The target is a DUF3870 domain-containing protein from Bacillota.

Target sequence: MYNKNTVYVIGHGKTSNDNAITERFKIFFIGFIIDTETDEIVDIGCSTTIPTTEEFIAGIFVGRKFDKFYEDIEQEVIRRYFGSSQKAIVVAYKDALKKYQEVKEKYY

Starting minibinder sequence: SPVELPEEDLNEYQRFVLEFIRPVIRYQGGKEADLDPTLIETSDGSLIIRIGRWLFFVKDGVIFQLPN

Modelled complex:
């Protein structure tokens, strides 16, 4: 049952909470399931509680390669996702990509 | 020293990791994804998570699936 071809990487970014009482950033997470043989994003999960939002974000990433930063992925997020997490999605993508590259070099 | 971490004491990141692992188990065809976890926090803040026969080590935003 052990799958050696897949790596799991969590990227994080911050969303701003403009609630006057707290002035806090809420931490935003995206988990990526990546096939290390193809560098393909197989699936994602994110810290939203709304399933349709998660499916929308997955639609930008799933099936894409994770071997380098792709500007067109960033542009799809900017163009199509107008929620408060827009910048956090891009930051989390970059964070997870850095971690994946490090793991790929060390273990794969 | 490693300390068992009750599920109610998880911070936001640790809870996200736990809930992300359940789909990982399902993706691999595992039927145990919804069992109660055993969580152990190590002194460096890493986690060991067991769900059924599935074992994971979590460090620095990377989840390593361990043999068991």
């Amino acid at each position: 049952m052990y799958n050696k071809n897949t790596v799991y990487v969590i990227g994080h970014g911050k969303t701003s909470n403009d609630n006057a009482i707290t002035e806090r950033f809420k931490i935003f997470f995206i988990g990526f399931i990546i096939d290390t043989e193809t560098d393909e994003i197989v699936d994602i999960g994110c810290s939203t509680t709304i399933p349709t939002t998660e499916e929308f974000i997955a639609g930008i990433f799933v099936g894409r390669k994770f071997d380098k930063f792709y500007e067109d992925i960033e542009q799809e997020v900017i163009r199509r996702y107008f929620g408060s997490s827009q910048k956090a999605i891009v930051v989390a993508y970059k964070d997870a990509l850095k971690k994946y590259q490090e793991v790929k070099e060390k273990y794969y | 020293s490693p300390v068992e971490l009750p599920e109610e004491d998880l911070n936001e990141y640790q809870r996200f990791v736990l809930e992300f692992i359940r789909p990982v188990i399902r993706y691999q065809g595992g039927k145990e994804a919804d069992l109660d976890p055993t969580l152990i926090e190590t002194s460096d803040g890493s986690l060991i998570i067991r769900i059924g026969r599935w074992l994971f080590f979590v460090k620095d935003g990377v989840i390593f699936q361990l043999p068991n």

Every structure and binding outcome described here is predicted by computation rather than measured.

The first mutant changes binder Trp54 to Met and Gly61 to Ala. Trp54, in strand 3, has no stable target contact, while loop residue Gly61 forms a backbone hydrogen bond with target Ile10. Once both replacements are introduced, the predicted interaction weakens sharply. No reliable bound structure emerges to show which is responsible, and the starting design remains the baseline.

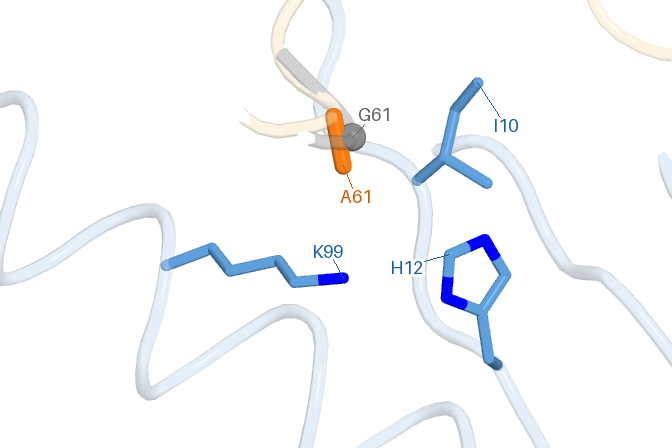
Gly61 to Ala near target Ile10, His12 and Lys99, with the old residue gray, the new one orange and the target's residues blue. Only one of the repeated predictions is pictured each time, with dashes for its possible hydrogen bonds; the discussion ignores those that don't recur across predictions.

The next mutant changes Pro23 to Arg in the binder's first helix, where proline makes no lasting target contact. The predicted effect is a large improvement. Arg23 forms salt bridges with target Asp43 and Glu54, hydrogen-bonds to the Ile44 backbone, and lies against Ile44 and Gly45. Target Ile10 now meets binder Val17 and loses Tyr13 and Phe20. Matching an acidic patch with a positive charge probably explains the gain, though removing proline may also steady the helix. This mutant becomes the baseline.

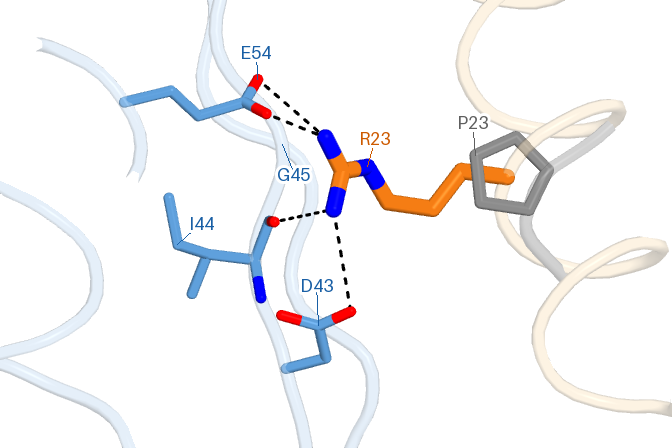
Pro23 to Arg with target Asp43, Ile44, Gly45 and Glu54.

In the same helix, Tyr13 to Phe is paired with Phe16 to His. Tyr13 touches target Phe29, while Phe16 nestles among target Ile10, Phe29, Ile30, Gly31, Gly45, Cys46 and Ser47. This mutant is predicted to be a far worse binder than the baseline, and yields no dependable complex. Polar histidine probably suits that largely nonpolar site poorly, although losing the Tyr13 hydroxyl may contribute.

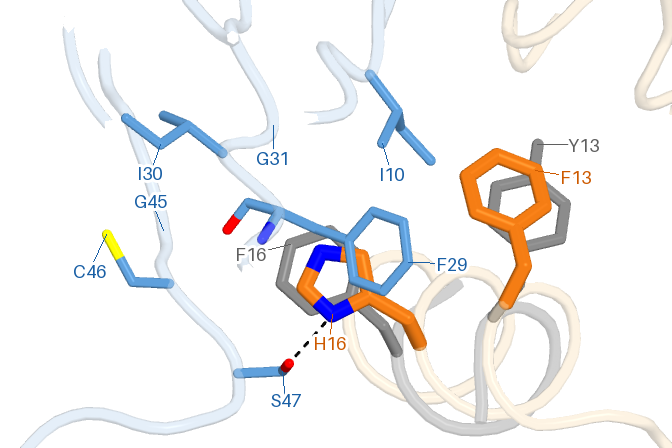
Tyr13 to Phe and Phe16 to His, with the target surface around Ile10, Phe29 and Cys46.

Val24 to Phe alters a helix residue that rests on target Tyr8 and Ile33. Compared with the baseline, the mutant shows a large loss of predicted affinity. Phe24 retains only Tyr8, and binder Gln28 loses its hydrogen bond to that tyrosine. Binder Glu12 and Phe20 also part from target Phe29 and Phe32, respectively, suggesting that the bulky ring dislodges the helix.

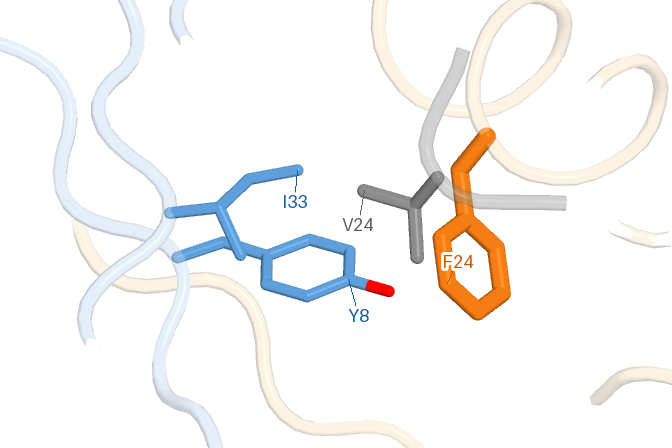
Val24 to Phe beside target Tyr8 and Ile33.

Phe16 to Tyr and Arg23 to Glu change the ring beside target Phe29 and the charge facing target Asp43 and Glu54. The computed result is a heavy loss of binding, with no trustworthy bound arrangement. Glutamate would likely repel the acidic patch, and the added hydroxyl may be costly to bury, but their effects cannot be separated.

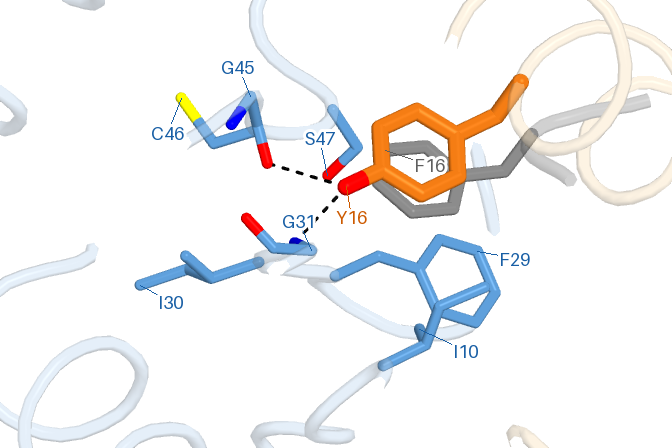
Phe16 to Tyr among target residues including Ile10, Phe29 and Gly45.

Another mutant combines Val17 to Arg with Phe20 to Gly. Val17 touches target Ile10, and Phe20 covers target Gly31, Phe32, Ile33 and Gly45. This binder is predicted to engage much less tightly than the baseline and cannot be placed reliably. Plausible causes include a charge against a nonpolar surface, the missing ring and a more flexible helix.

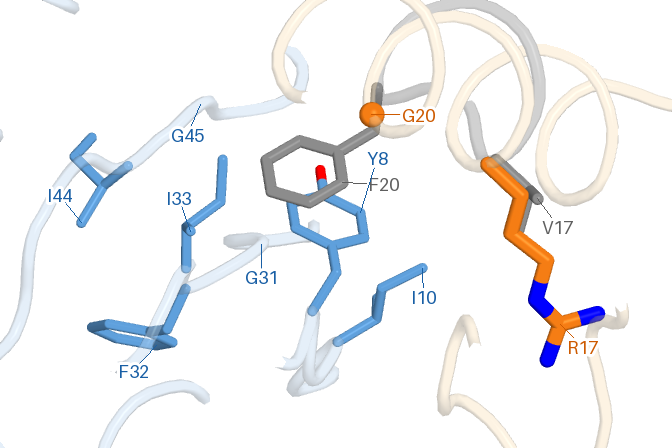
Val17 to Arg and Phe20 to Gly near target Ile10, Gly31, Ile33 and Gly45.

Leu39 to Ile changes a strand 1 residue with no persistent target contact. With this replacement, the predicted interaction stays about the same. Ile39 also stays off the interface, although binder Tyr27 gains contact with target Ile33. The baseline is kept.

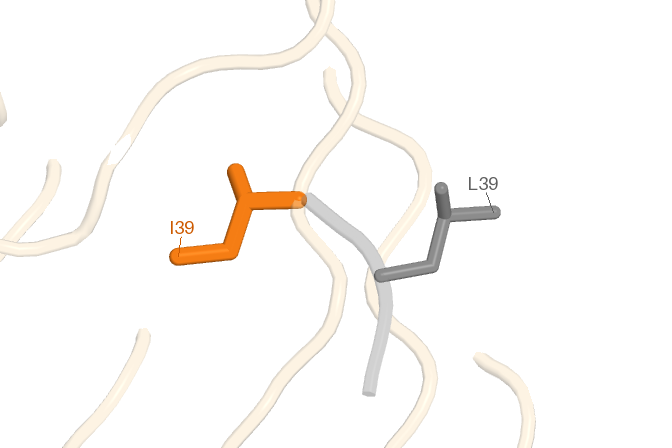
Leu39 to Ile, with the old binder laid onto the new pose and no target residue close enough to draw.

Glu12 to Phe is then combined with Leu39 to Ile. Glu12, in the helix, leans on target Phe29, while Leu39 lies outside the interface. Modelled engagement improves over the baseline. Phe12 reaches target Ile27, Phe29 and Ser47, and binder Tyr27 again meets target Ile33. Since Ile39 alone made little difference, the broader nonpolar contact of Phe12 is the likely cause. Both replacements enter the baseline.

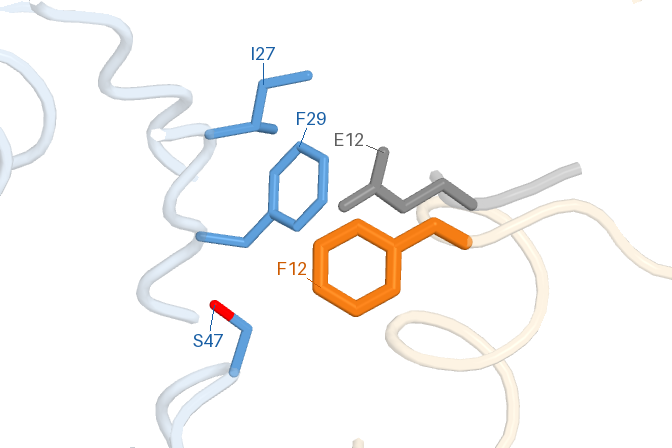
Glu12 to Phe with target Ile27, Phe29 and Ser47.

Phe12 to Ile and Val17 to Trp alter that new ring and the valine touching target Ile10. The mutant is expected to be a far worse binder, and no convincing complex forms. Tryptophan may crowd Ile10, while isoleucine may cover less of the patch around target Phe29.

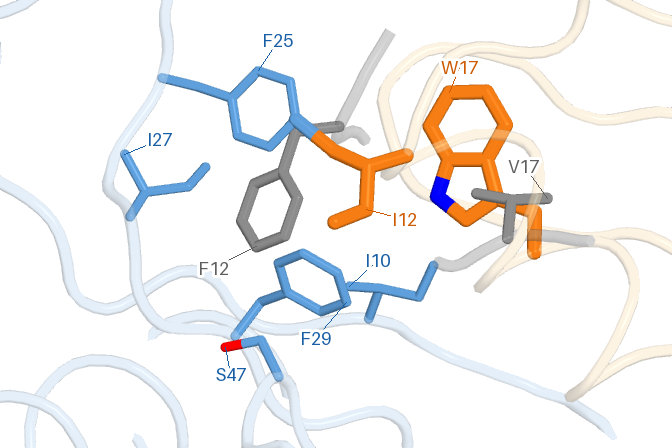
Phe12 to Ile and Val17 to Trp near target Ile10, Phe25, Ile27, Phe29 and Ser47.

Gln28 to Met replaces a helix side chain that hydrogen-bonds to target Tyr8. Compared with the baseline, predicted affinity is essentially unchanged. Met28 only grazes Tyr8, so the hydrogen bond appears dispensable. The baseline retains Gln28.

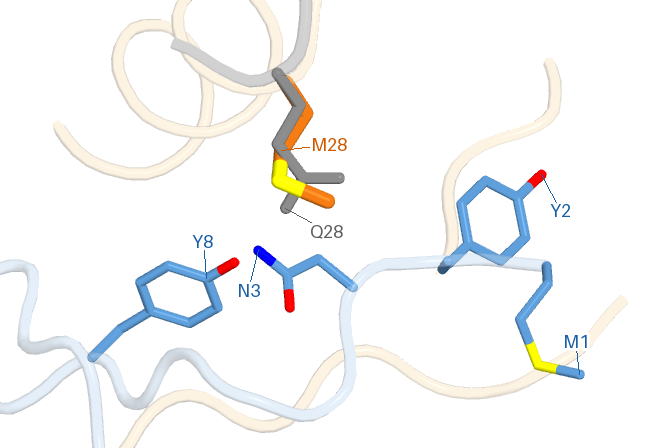
Gln28 to Met with target Met1, Tyr2, Asn3 and Tyr8.

Phe12 to Gly changes the residue lying against target Ile27, Phe29 and Ser47. The result is a loss of predicted binding relative to the baseline. Gly12 merely brushes Phe29, and a hydrogen bond gained between binder Gln65 and target Tyr8 does not compensate. This supports a useful packing role for the ring, though glycine may also loosen the helix.

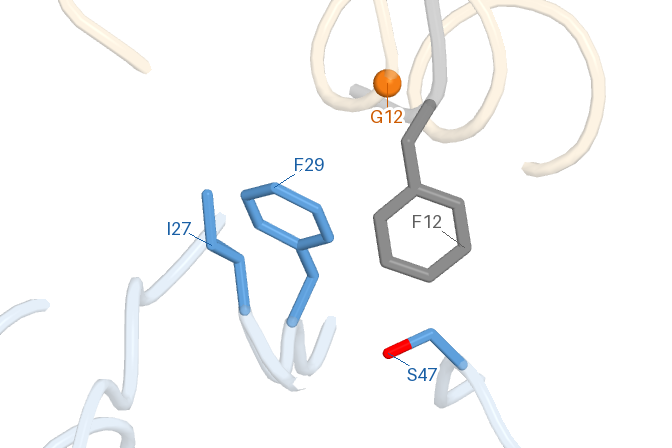
Phe12 to Gly beside target Ile27, Phe29 and Ser47.

The next mutant carries Tyr13 to Val and Gln65 to Leu. Tyr13 contacts target Phe29, while Gln65, in strand 4, skims target Tyr2, Asn3 and Tyr8. This binder is modelled to hold the target far less tightly than the baseline. Without a credible complex the cause is uncertain, but valine gives up an aromatic ring and is generally less suited to helices.

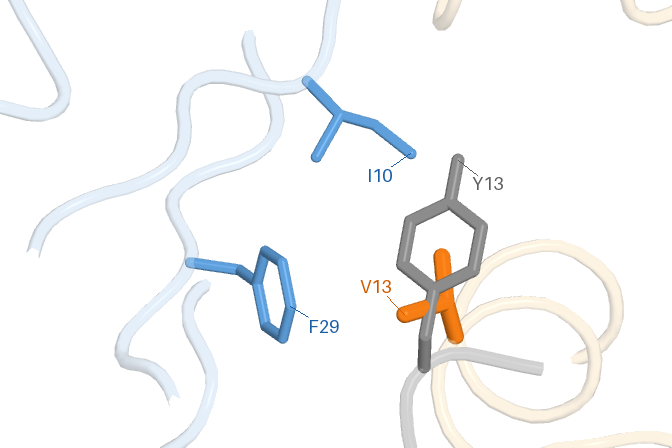
Tyr13 to Val near target Ile10 and Phe29.

Phe20 to Val comes with Asp60 to Lys. Phe20 spans target Gly31, Phe32, Ile33 and Gly45, whereas loop residue Asp60 just reaches target Lys99. Once both are introduced, the predicted interaction weakens greatly, leaving no well-defined binding mode. Valine may be too short to fill the space above the glycines, and Lys60 may repel Lys99.

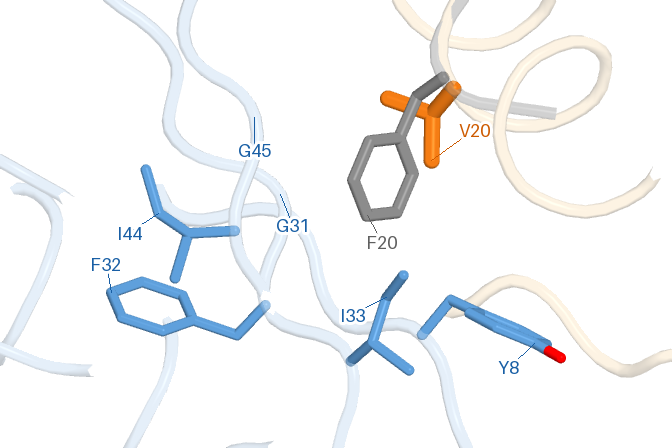
Phe20 to Val over target Gly31, Phe32, Ile33 and Gly45.

Phe12 to Gln and Phe20 to Gln replace the rings on the target's Phe29 and Gly31 patches. Computed engagement falls far below the baseline, with no reliable placement on the target. Polar amides probably substitute poorly for flat nonpolar rings, although the share of each position is unknown.

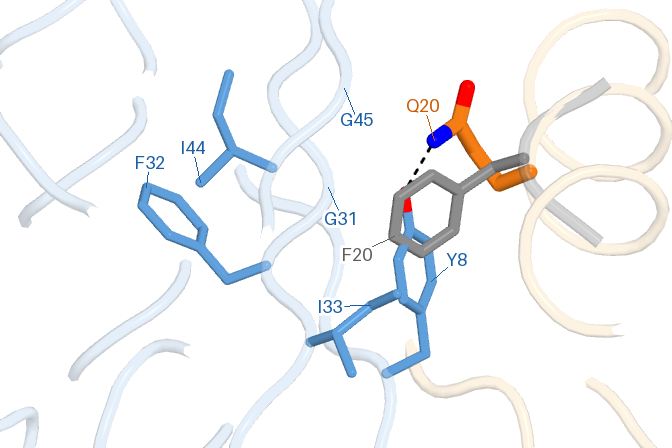
Phe20 to Gln over target Gly31, Phe32, Ile33 and Gly45.

Val24 to Ile is paired with Gln65 to Glu. Val24 sits on target Tyr8 and Ile33, and Gln65 lightly contacts target Tyr2, Asn3 and Tyr8. This mutant is predicted to be a better binder than the baseline. Ile24 keeps both partners, and Glu65 settles against Tyr2. Isoleucine may fill the site more snugly without the bulk of phenylalanine, but either replacement could account for the gain. Both are carried forward.

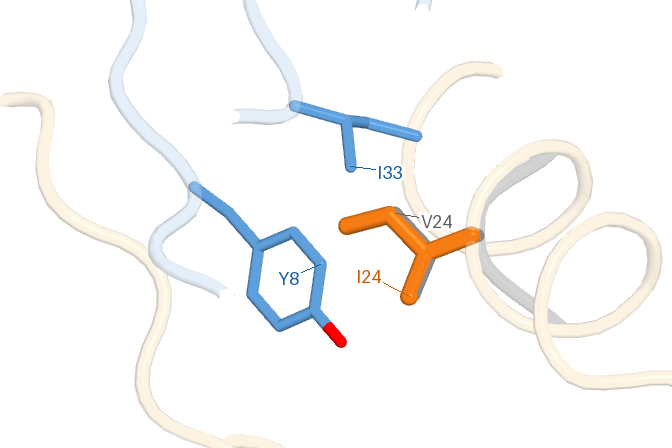
Val24 to Ile beside target Tyr8 and Ile33.

Phe16 to Glu and Phe64 to Pro change the ring seated among target Ile10, Phe29 and Cys46 and a strand 4 ring touching target Tyr107. Compared with the baseline, predicted affinity drops steeply, and no dependable complex results. Burying a charge is likely unfavorable, and proline may distort the strand that pairs with the target.

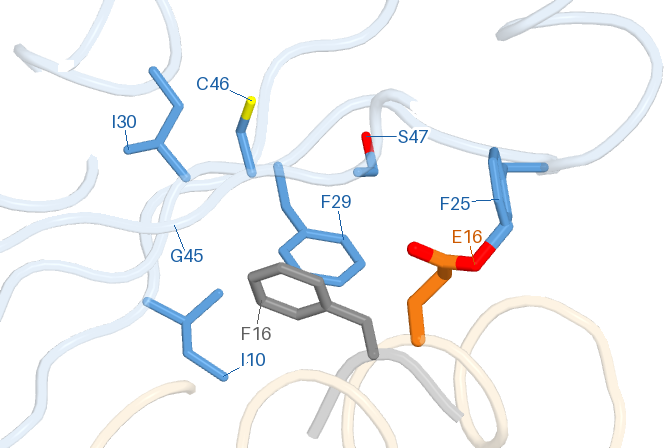
Phe16 to Glu among target residues including Ile10, Phe29 and Cys46.

The best design overall carries Glu12 to Phe, Pro23 to Arg, Val24 to Ile, Leu39 to Ile and Gln65 to Glu. It is predicted to bind far better than the start, with a confidently modelled interface.

Final sequence: SPVELPEEDLNFYQRFVLEFIRRIIRYQGGKEADLDPTIIETSDGSLIIRIGRWLFFVKDGVIFELPN

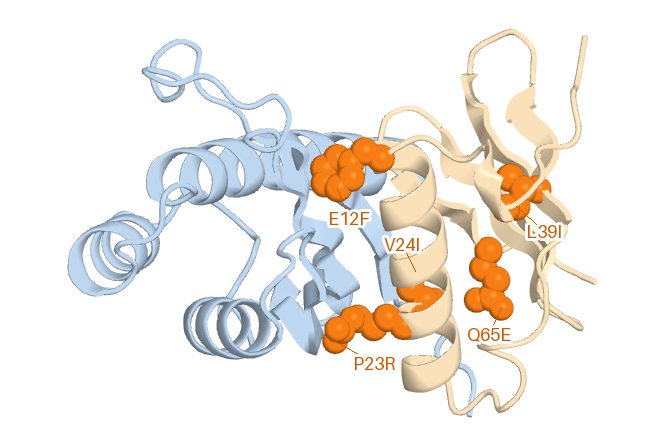
The whole final complex, with the target pale blue, the binder pale orange and the side chains that differ from the start as orange spheres.

The predictions favor a binder helix that lays a nonpolar face across the target's strands, with Arg23 positioned to meet target Asp43 and Glu54. Phenylalanine is preferred at binder position 12, and valine or isoleucine at 24. Phe16, Phe20, Tyr13 and the compact Val17 appear worth keeping, though each is replaced only in double mutants. Beside the helix, binder Gly61 and Ile63 pair their backbones with target Ile10 and Tyr8, while nonpolar Val62 and Phe64 meet target Val103 and Tyr107. Binder positions 28 and 39 tolerate the replacements tried, and glutamate is compatible with 65.

The same predictions argue against a bulky ring at 24 or glycine at 12. Less directly, they discourage polar groups at 16 and 20, small residues at 20, large or charged ones at 17, a negative charge at 23, and proline in the pairing strand.